Biochemist: The site on this SMI1/KNR4 family protein from Kineosporia mixes acidic side chains with aliphatic and aromatic ones. How does a nanobody cover the greasy parts while satisfying the polar groups beside them? These are the sequences, each numbered sequentially, with no antibody numbering scheme.

Target: MPDQQPLTVEEWQAFLTEFSRRVLTSPEQTVDRFDPTTELGFVTVPRFSPEVLEKSWLGSDPCSESDIAAAEARLGRALPSRFRNFYLVSNGWTDAGRYGEDVWPIEKIDWLRNADPELVEVWLEVYDEDEATILKTSLLIGYADGGAGDYWLLKPPSTDTDSEWTAYQWGPGSAGDPEPYENFAVLMSEYFDEVVVEG

Starting nanobody: QVQLVETGGGLVQAGGSLRLSCATSGFISNILVSGWYRQAPGKERELVASIMFNGRIKYADSVKGRFTISRDNAKNTISLEMNSLKPDDTAVYYCNILQHGLRSKQNWGQGTQVTVSS

Backbone model:
């Protein structure tokens, strides 16, 4: 059984292989897509491309160590082990979360304050300082552009350690605080655990 | 092309009332926060009141209990009812809408002058 909190490259490979198998064989093989030209306003289409089904893989090619080093230089900070080792297996992931959240390629991830500065600016003014601090100091690693609008965030610890970063799932339009997860692997495990297989 | 237009500013005596209104022209979607800001001469612009799409409201301490923000989604308007006005409320008042997207964007009005005479 793959580890639900993968750390090593080998553990990530096993976890993501099973993740792909669960999602690709789940009962939900179609999605509704907005289409204003139809009577109902949407059209039902296959959820997965033929290429994804043939590969049995929701990710892409792995990053090299130099790809990770370049990203760390750009971000100004070393990435935590569970998160960086994920990229050594796959440079991003589709359908990582229940609402269609993706984990972005390493070239695309950035601090939320850089990726969406006006959101952060307004949140500092309209929310309590504690909530705003999470948004001000977190790395944006993924995004669901569907109706939920959820951000996946990783907040480094206030002390400079090799410890894992707290992960958050947060919709800008939600009434609630960012929902914390112990680390990136735990966040990835949420949908993995939810997807019931065997069909 | 979204345009925000403020109305309702003017000159009023201390203790008086004004109602500001902000109308949008054109289509705007995915509004996360609507608000009123103000800027007095020589001061930084400050939040006066905000209302989120879910109805959560925040007021600056200096206006709490005197000002009321409201939003009419059917008319695409945001209003600020200002009561018990003080000379310190003299400022240019700006409507602001934060629109969510891949990169969220604030949309600002041109501003309307509110002057409170002693």

Structural biologist: Every structure and binding change here comes from a prediction of the interface, not a measurement. At the start, the binder's L32, V33 and L98 cover a hydrophobic patch around the target's V122 and W123, with polar contacts nearby. Each round is compared with the parent sequence, the best design so far.

Biochemist: Is the Q106N nanobody predicted to be a stronger or weaker binder than the parent sequence?

Structural biologist: Weaker. In CDR3, Q106 lies against the target's E118 and V122 and hydrogen-bonds to E121 and the E118 backbone. The variant has no reliable pose, but asparagine is one methylene shorter and may not reach E121.

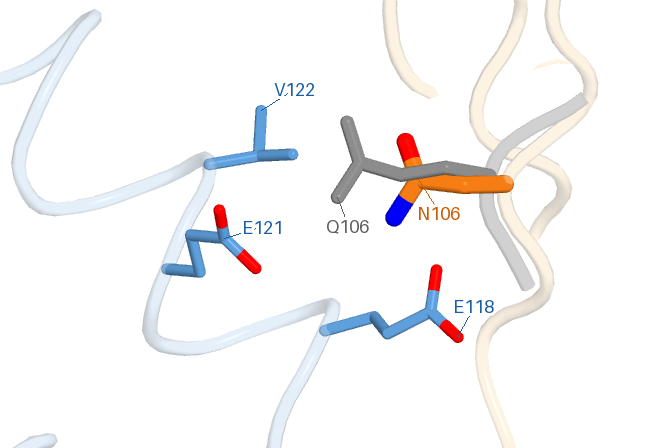
Q106N near the target's E118, E121 and V122, with the old side chain gray, the new one orange and target residues blue. The close-ups each come from a single predicted structure, whose polar contacts are dashed; the text follows the consensus of the predictions, so the two can differ.

Biochemist: Tell me whether K58N+L98Q leaves predicted binding better or worse.

Structural biologist: Worse, with no dependable placement. K58 in CDR2 hydrogen-bonds to the target's E125 backbone and touches V126, while L98 in CDR3 nestles against its E118, L119, V122 and W123. Lost reach at 58 or an amide on that greasy patch could be responsible.

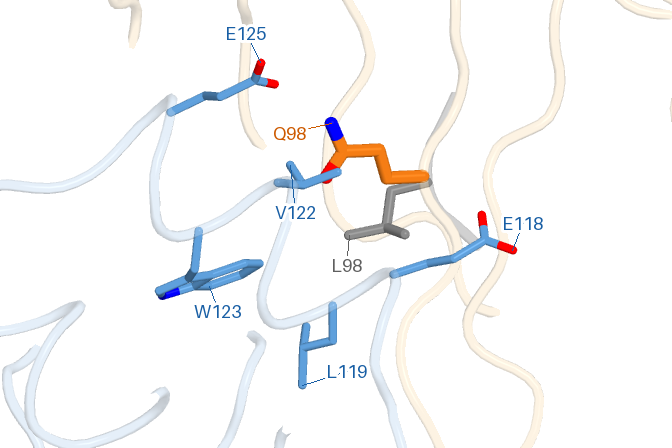
L98Q beside the target's L119, V122 and W123.

Biochemist: Does R56K+S104K improve modelled binding?

Structural biologist: No, it declines, and the pose is uncertain. R56 in CDR2 rests on the target's Y127. S104 in CDR3 touches the target's L119 and hydrogen-bonds to D116 through both side chain and backbone. Lysine complements aspartate in charge, but may be too long to replace that hydroxyl.

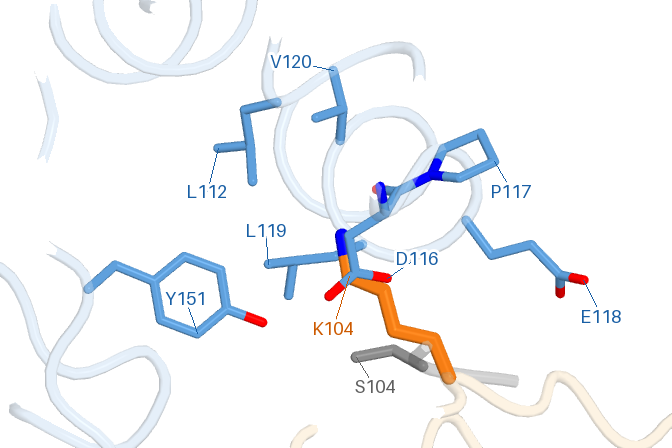
S104K near the target's D116, E118 and L119.

Biochemist: Should we expect a stronger or weaker binder from S104I?

Structural biologist: Weaker. No convincing complex emerges, but isoleucine cannot make serine's side-chain hydrogen bond to the target's D116. This single replacement suggests that a small polar group suits the position better than extra hydrocarbon.

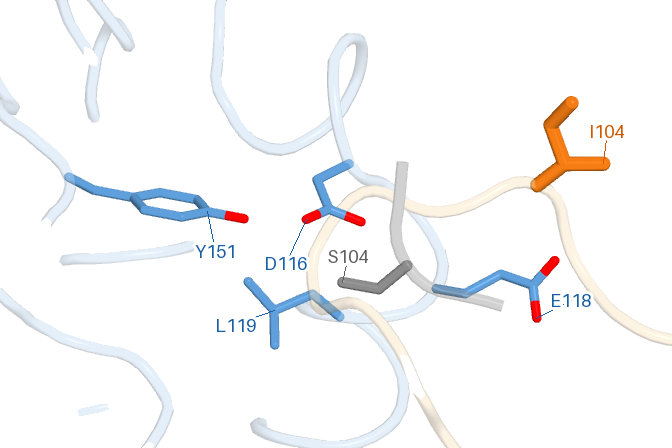
S104I beside the target's D116 and L119.

Biochemist: Is computed binding better or worse with R56D+H100Y?

Structural biologist: Worse, and the binder has no settled position. In the parent sequence, H100 in CDR3 hydrogen-bonds to the target's Y143 and also contacts Y151 and P172. Tyrosine may crowd them, or aspartate may be a poor substitute for arginine against the target's Y127.

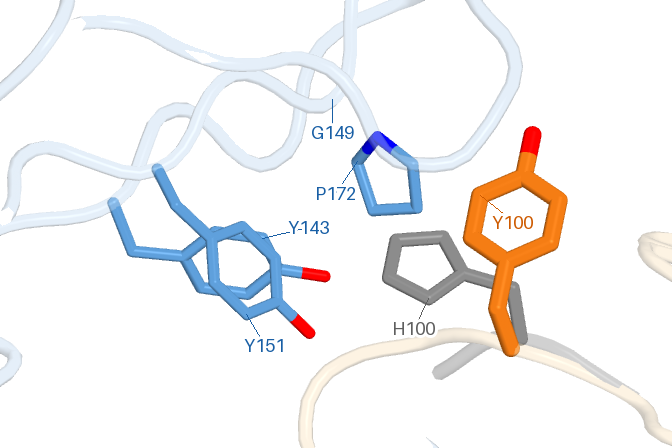
H100Y among the target's Y143, Y151 and P172.

Biochemist: Does predicted binding improve with L102E+K105Y?

Structural biologist: No, it falls, with no trustworthy pose. Both are in CDR3, where L102 leans on the target's Y143 and K105 only grazes E118. Trading a hydrophobic contact and a positive charge for a carboxylate and a ring plausibly suits this acidic surface poorly.

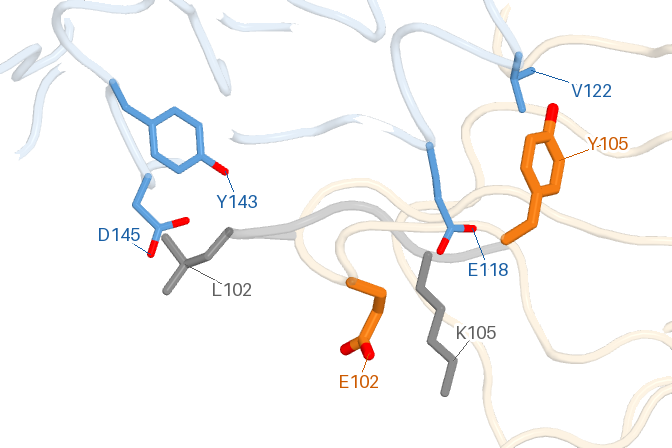
L102E+K105Y with the target's E118, Y143 and D145.

Biochemist: Is R56V+S104I modelled as stronger or weaker?

Structural biologist: Weaker, again without a reliable pose. Valine offers less reach toward the target's Y127, and isoleucine removes the hydroxyl that engages D116. S104I already loses alone, so this says little about valine. The starting nanobody remains the parent sequence.

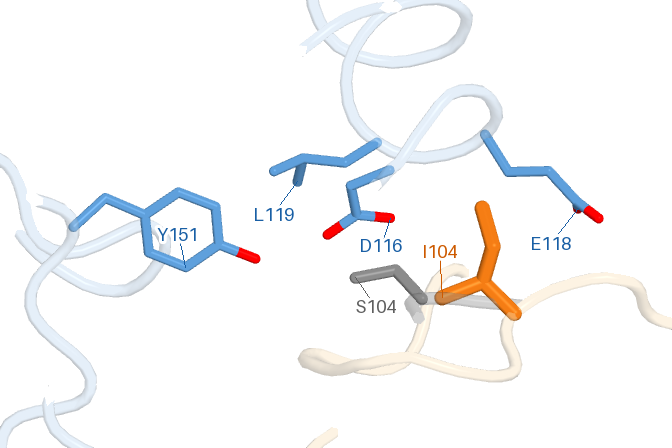
S104I near the target's D116, E118 and L119.

Biochemist: Tell me whether L102V+Q106R makes predicted binding better or worse.

Structural biologist: Better, and both carry forward. R106 keeps glutamine's contacts with the target's E118 and V122, and replaces the E121 hydrogen bond with salt bridges to E121 and E125. The smaller V102 only brushes the target's D116 and Y143. The binder's S50 picks up the target's V126, while framework L47 leaves E125. Charge pairing is a plausible cause, though neither replacement is tested alone.

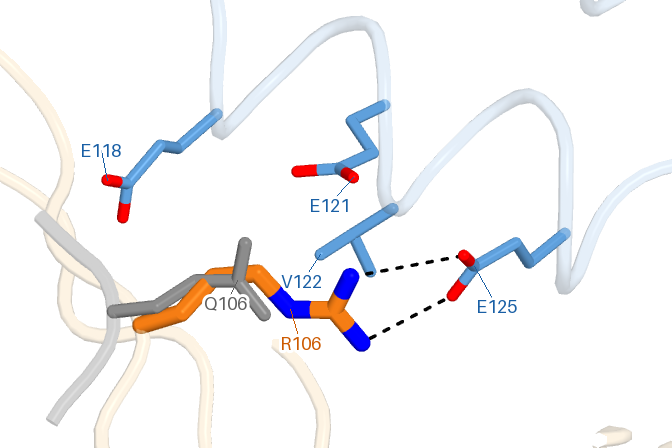
Q106R with the target's E118, E121, V122 and E125.

Biochemist: Has computed binding improved with N54Q?

Structural biologist: Yes, and it joins the parent sequence. N54 in CDR2 touches the target's A175, whereas Q54 lies against S174 and hydrogen-bonds to the G173 backbone. The extra methylene probably brings the amide within range, outweighing the loss of the binder's S50 contact with V126.

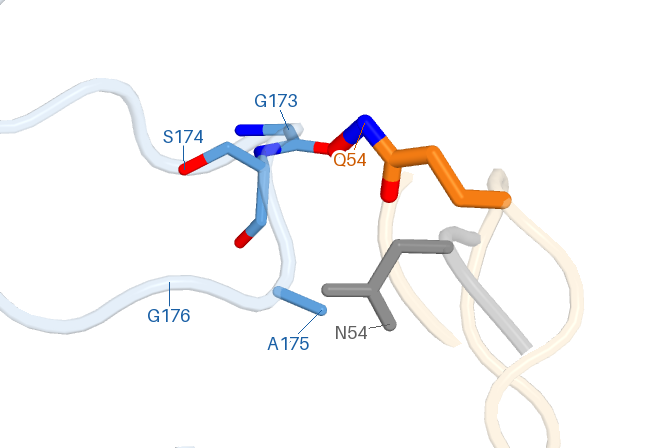
N54Q beside the target's G173, S174 and A175.

Biochemist: Is L98Y+R106I expected to be stronger or weaker?

Structural biologist: Much weaker, with no credible placement. Isoleucine cannot form R106's salt bridges to the target's E121 and E125, and tyrosine may be too bulky for leucine's place against L119, V122 and W123. Either could dominate.

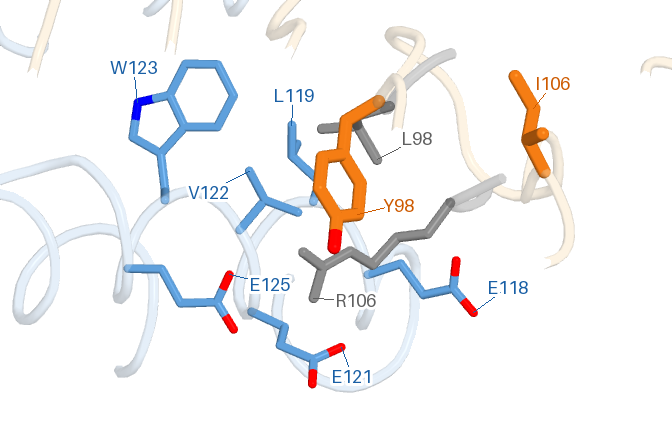
L98Y+R106I with the target's L119, E121, V122, W123 and E125.

Biochemist: Does L98S+R103Y leave modelled binding better or worse?

Structural biologist: Far worse, and the pose is unresolved. Serine would leave much of L98's hydrophobic patch uncovered, while tyrosine replaces the CDR3 arginine resting on the target's P117. Every replacement of L98 so far loses, which suggests that leucine fits well, although each comes with a second change.

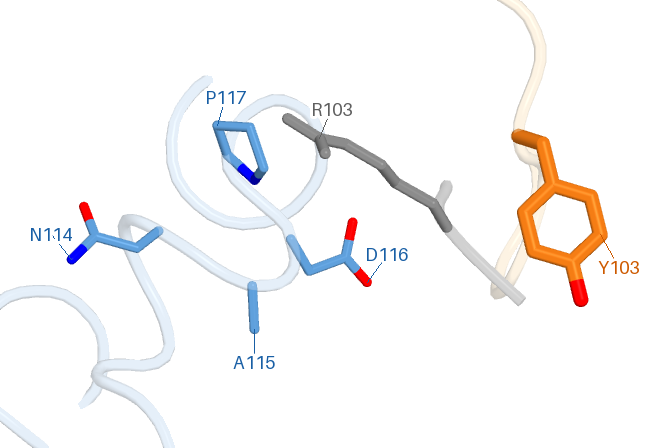
R103Y near the target's A115, D116 and P117.

Biochemist: Does M52D+F53S improve predicted binding?

Structural biologist: Yes, and both are kept. In CDR2, M52 contacts the target's W123 and Y127; D52 gives up W123 but adds a hydrogen bond to Y127. F53 has no persistent contact by now, whereas S53 hydrogen-bonds to the target's G173 backbone. The binder's S50 also regains V126. This edge seems to reward short polar side chains, though the pair shares the credit.

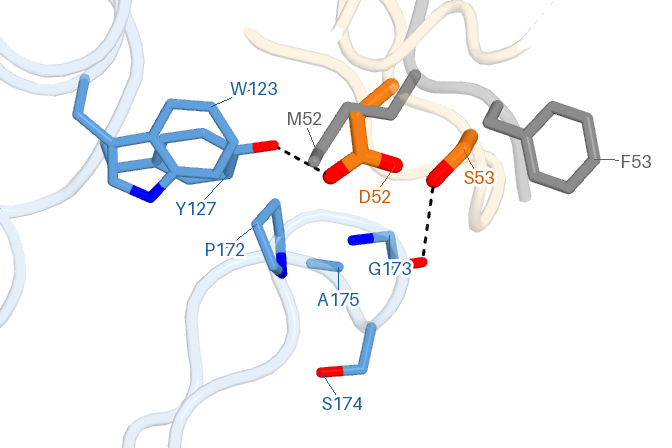
M52D+F53S with the target's W123, Y127 and G173.

Biochemist: Is R103N+R106Q computed to be stronger or weaker?

Structural biologist: Weaker. N103 loses arginine's contact with the target's P117 and only skims A115 and D116. Q106 exchanges the salt bridges for a hydrogen bond to E121. Elsewhere, the binder's S53 and H100 lose hydrogen bonds to the target's G173 and Y151, respectively, so the cost may be spread across the interface.

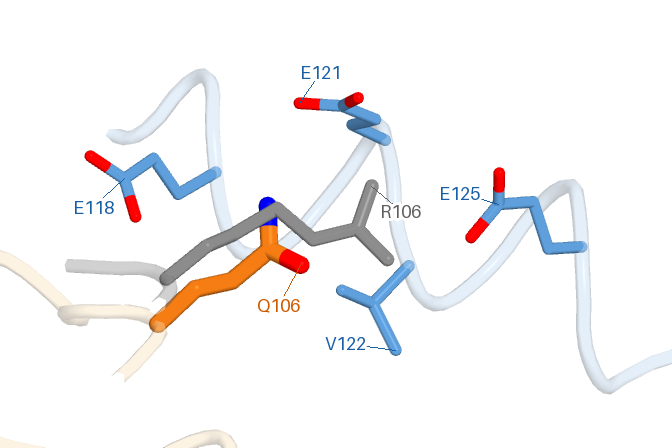
R106Q with the target's E118, E121, V122 and E125.

Biochemist: Tell me whether S50M+H100M is better or worse for predicted binding.

Structural biologist: Much worse, with no dependable pose. S50 in CDR2 sits against the target's V126, where methionine may be too large. H100 contacts the target's P172 and Y151, hydrogen-bonding to the tyrosine, and methionine supplies neither its ring nor its polar nitrogens.

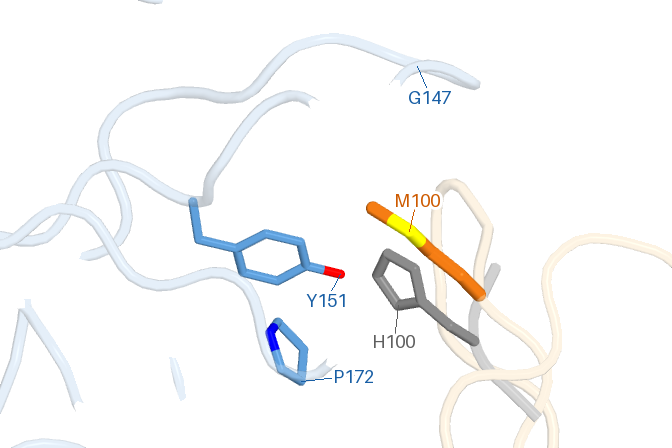
H100M near the target's G147, Y151 and P172.

Biochemist: Has modelled binding improved with V102L+R103P+R106Q?

Structural biologist: Yes, and all three are retained. Where V102 hardly reaches the target's Y143, L102 packs against its W104, D116 and Y143, and the binder's H100 gains contact with Y143. P103 leaves the target's P117 and only brushes A115 and D116, while Q106 again trades salt bridges for a hydrogen bond to E121. The losing R103N+R106Q variant also has Q106, so the difference lies with L102, P103 or both. Proline might brace the loop, but its contacts don't explain the gain.

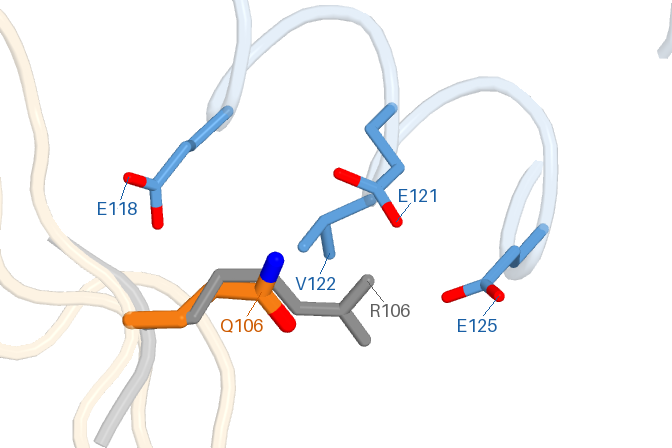
R106Q beside the target's E118, E121, V122 and E125.

Biochemist: Which design comes out best overall?

Structural biologist: That one, with a confidently modelled interface and predicted binding far better than at the start. Positions 102 and 106 have reverted, leaving M52D+F53S+N54Q+R103P.

Final nanobody: QVQLVETGGGLVQAGGSLRLSCATSGFISNILVSGWYRQAPGKERELVASIDSQGRIKYADSVKGRFTISRDNAKNTISLEMNSLKPDDTAVYYCNILQHGLPSKQNWGQGTQVTVSS

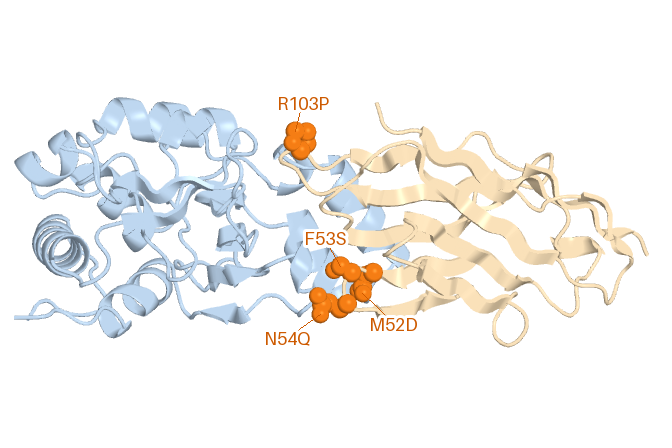
The final complex, with the target pale blue, the binder pale orange and side chains that differ from the start as orange spheres.

Biochemist: So what does this target want from a binder?

Structural biologist: The predictions favor a hydrophobic center, with the binder's L32, V33 and L98 over the target's V122 and W123, and L102 against the target's W104 and Y143. Around it they favor polar groups of suitable length: the binder's D52 at Y127, S53 and Q54 at the G173 backbone, Y37 and K58 at E125, H100 at Y151, and S104 at D116. Binder position 106 takes glutamine or arginine, both long enough to reach the target's E121, so a salt bridge is optional. Proline is accommodated at 103.

The clearest things to avoid are asparagine at 106 and isoleucine at 104. On the less certain evidence of paired replacements, the predictions also discourage replacing L98, H100 or R56, enlarging S50, or putting a carboxylate at 102.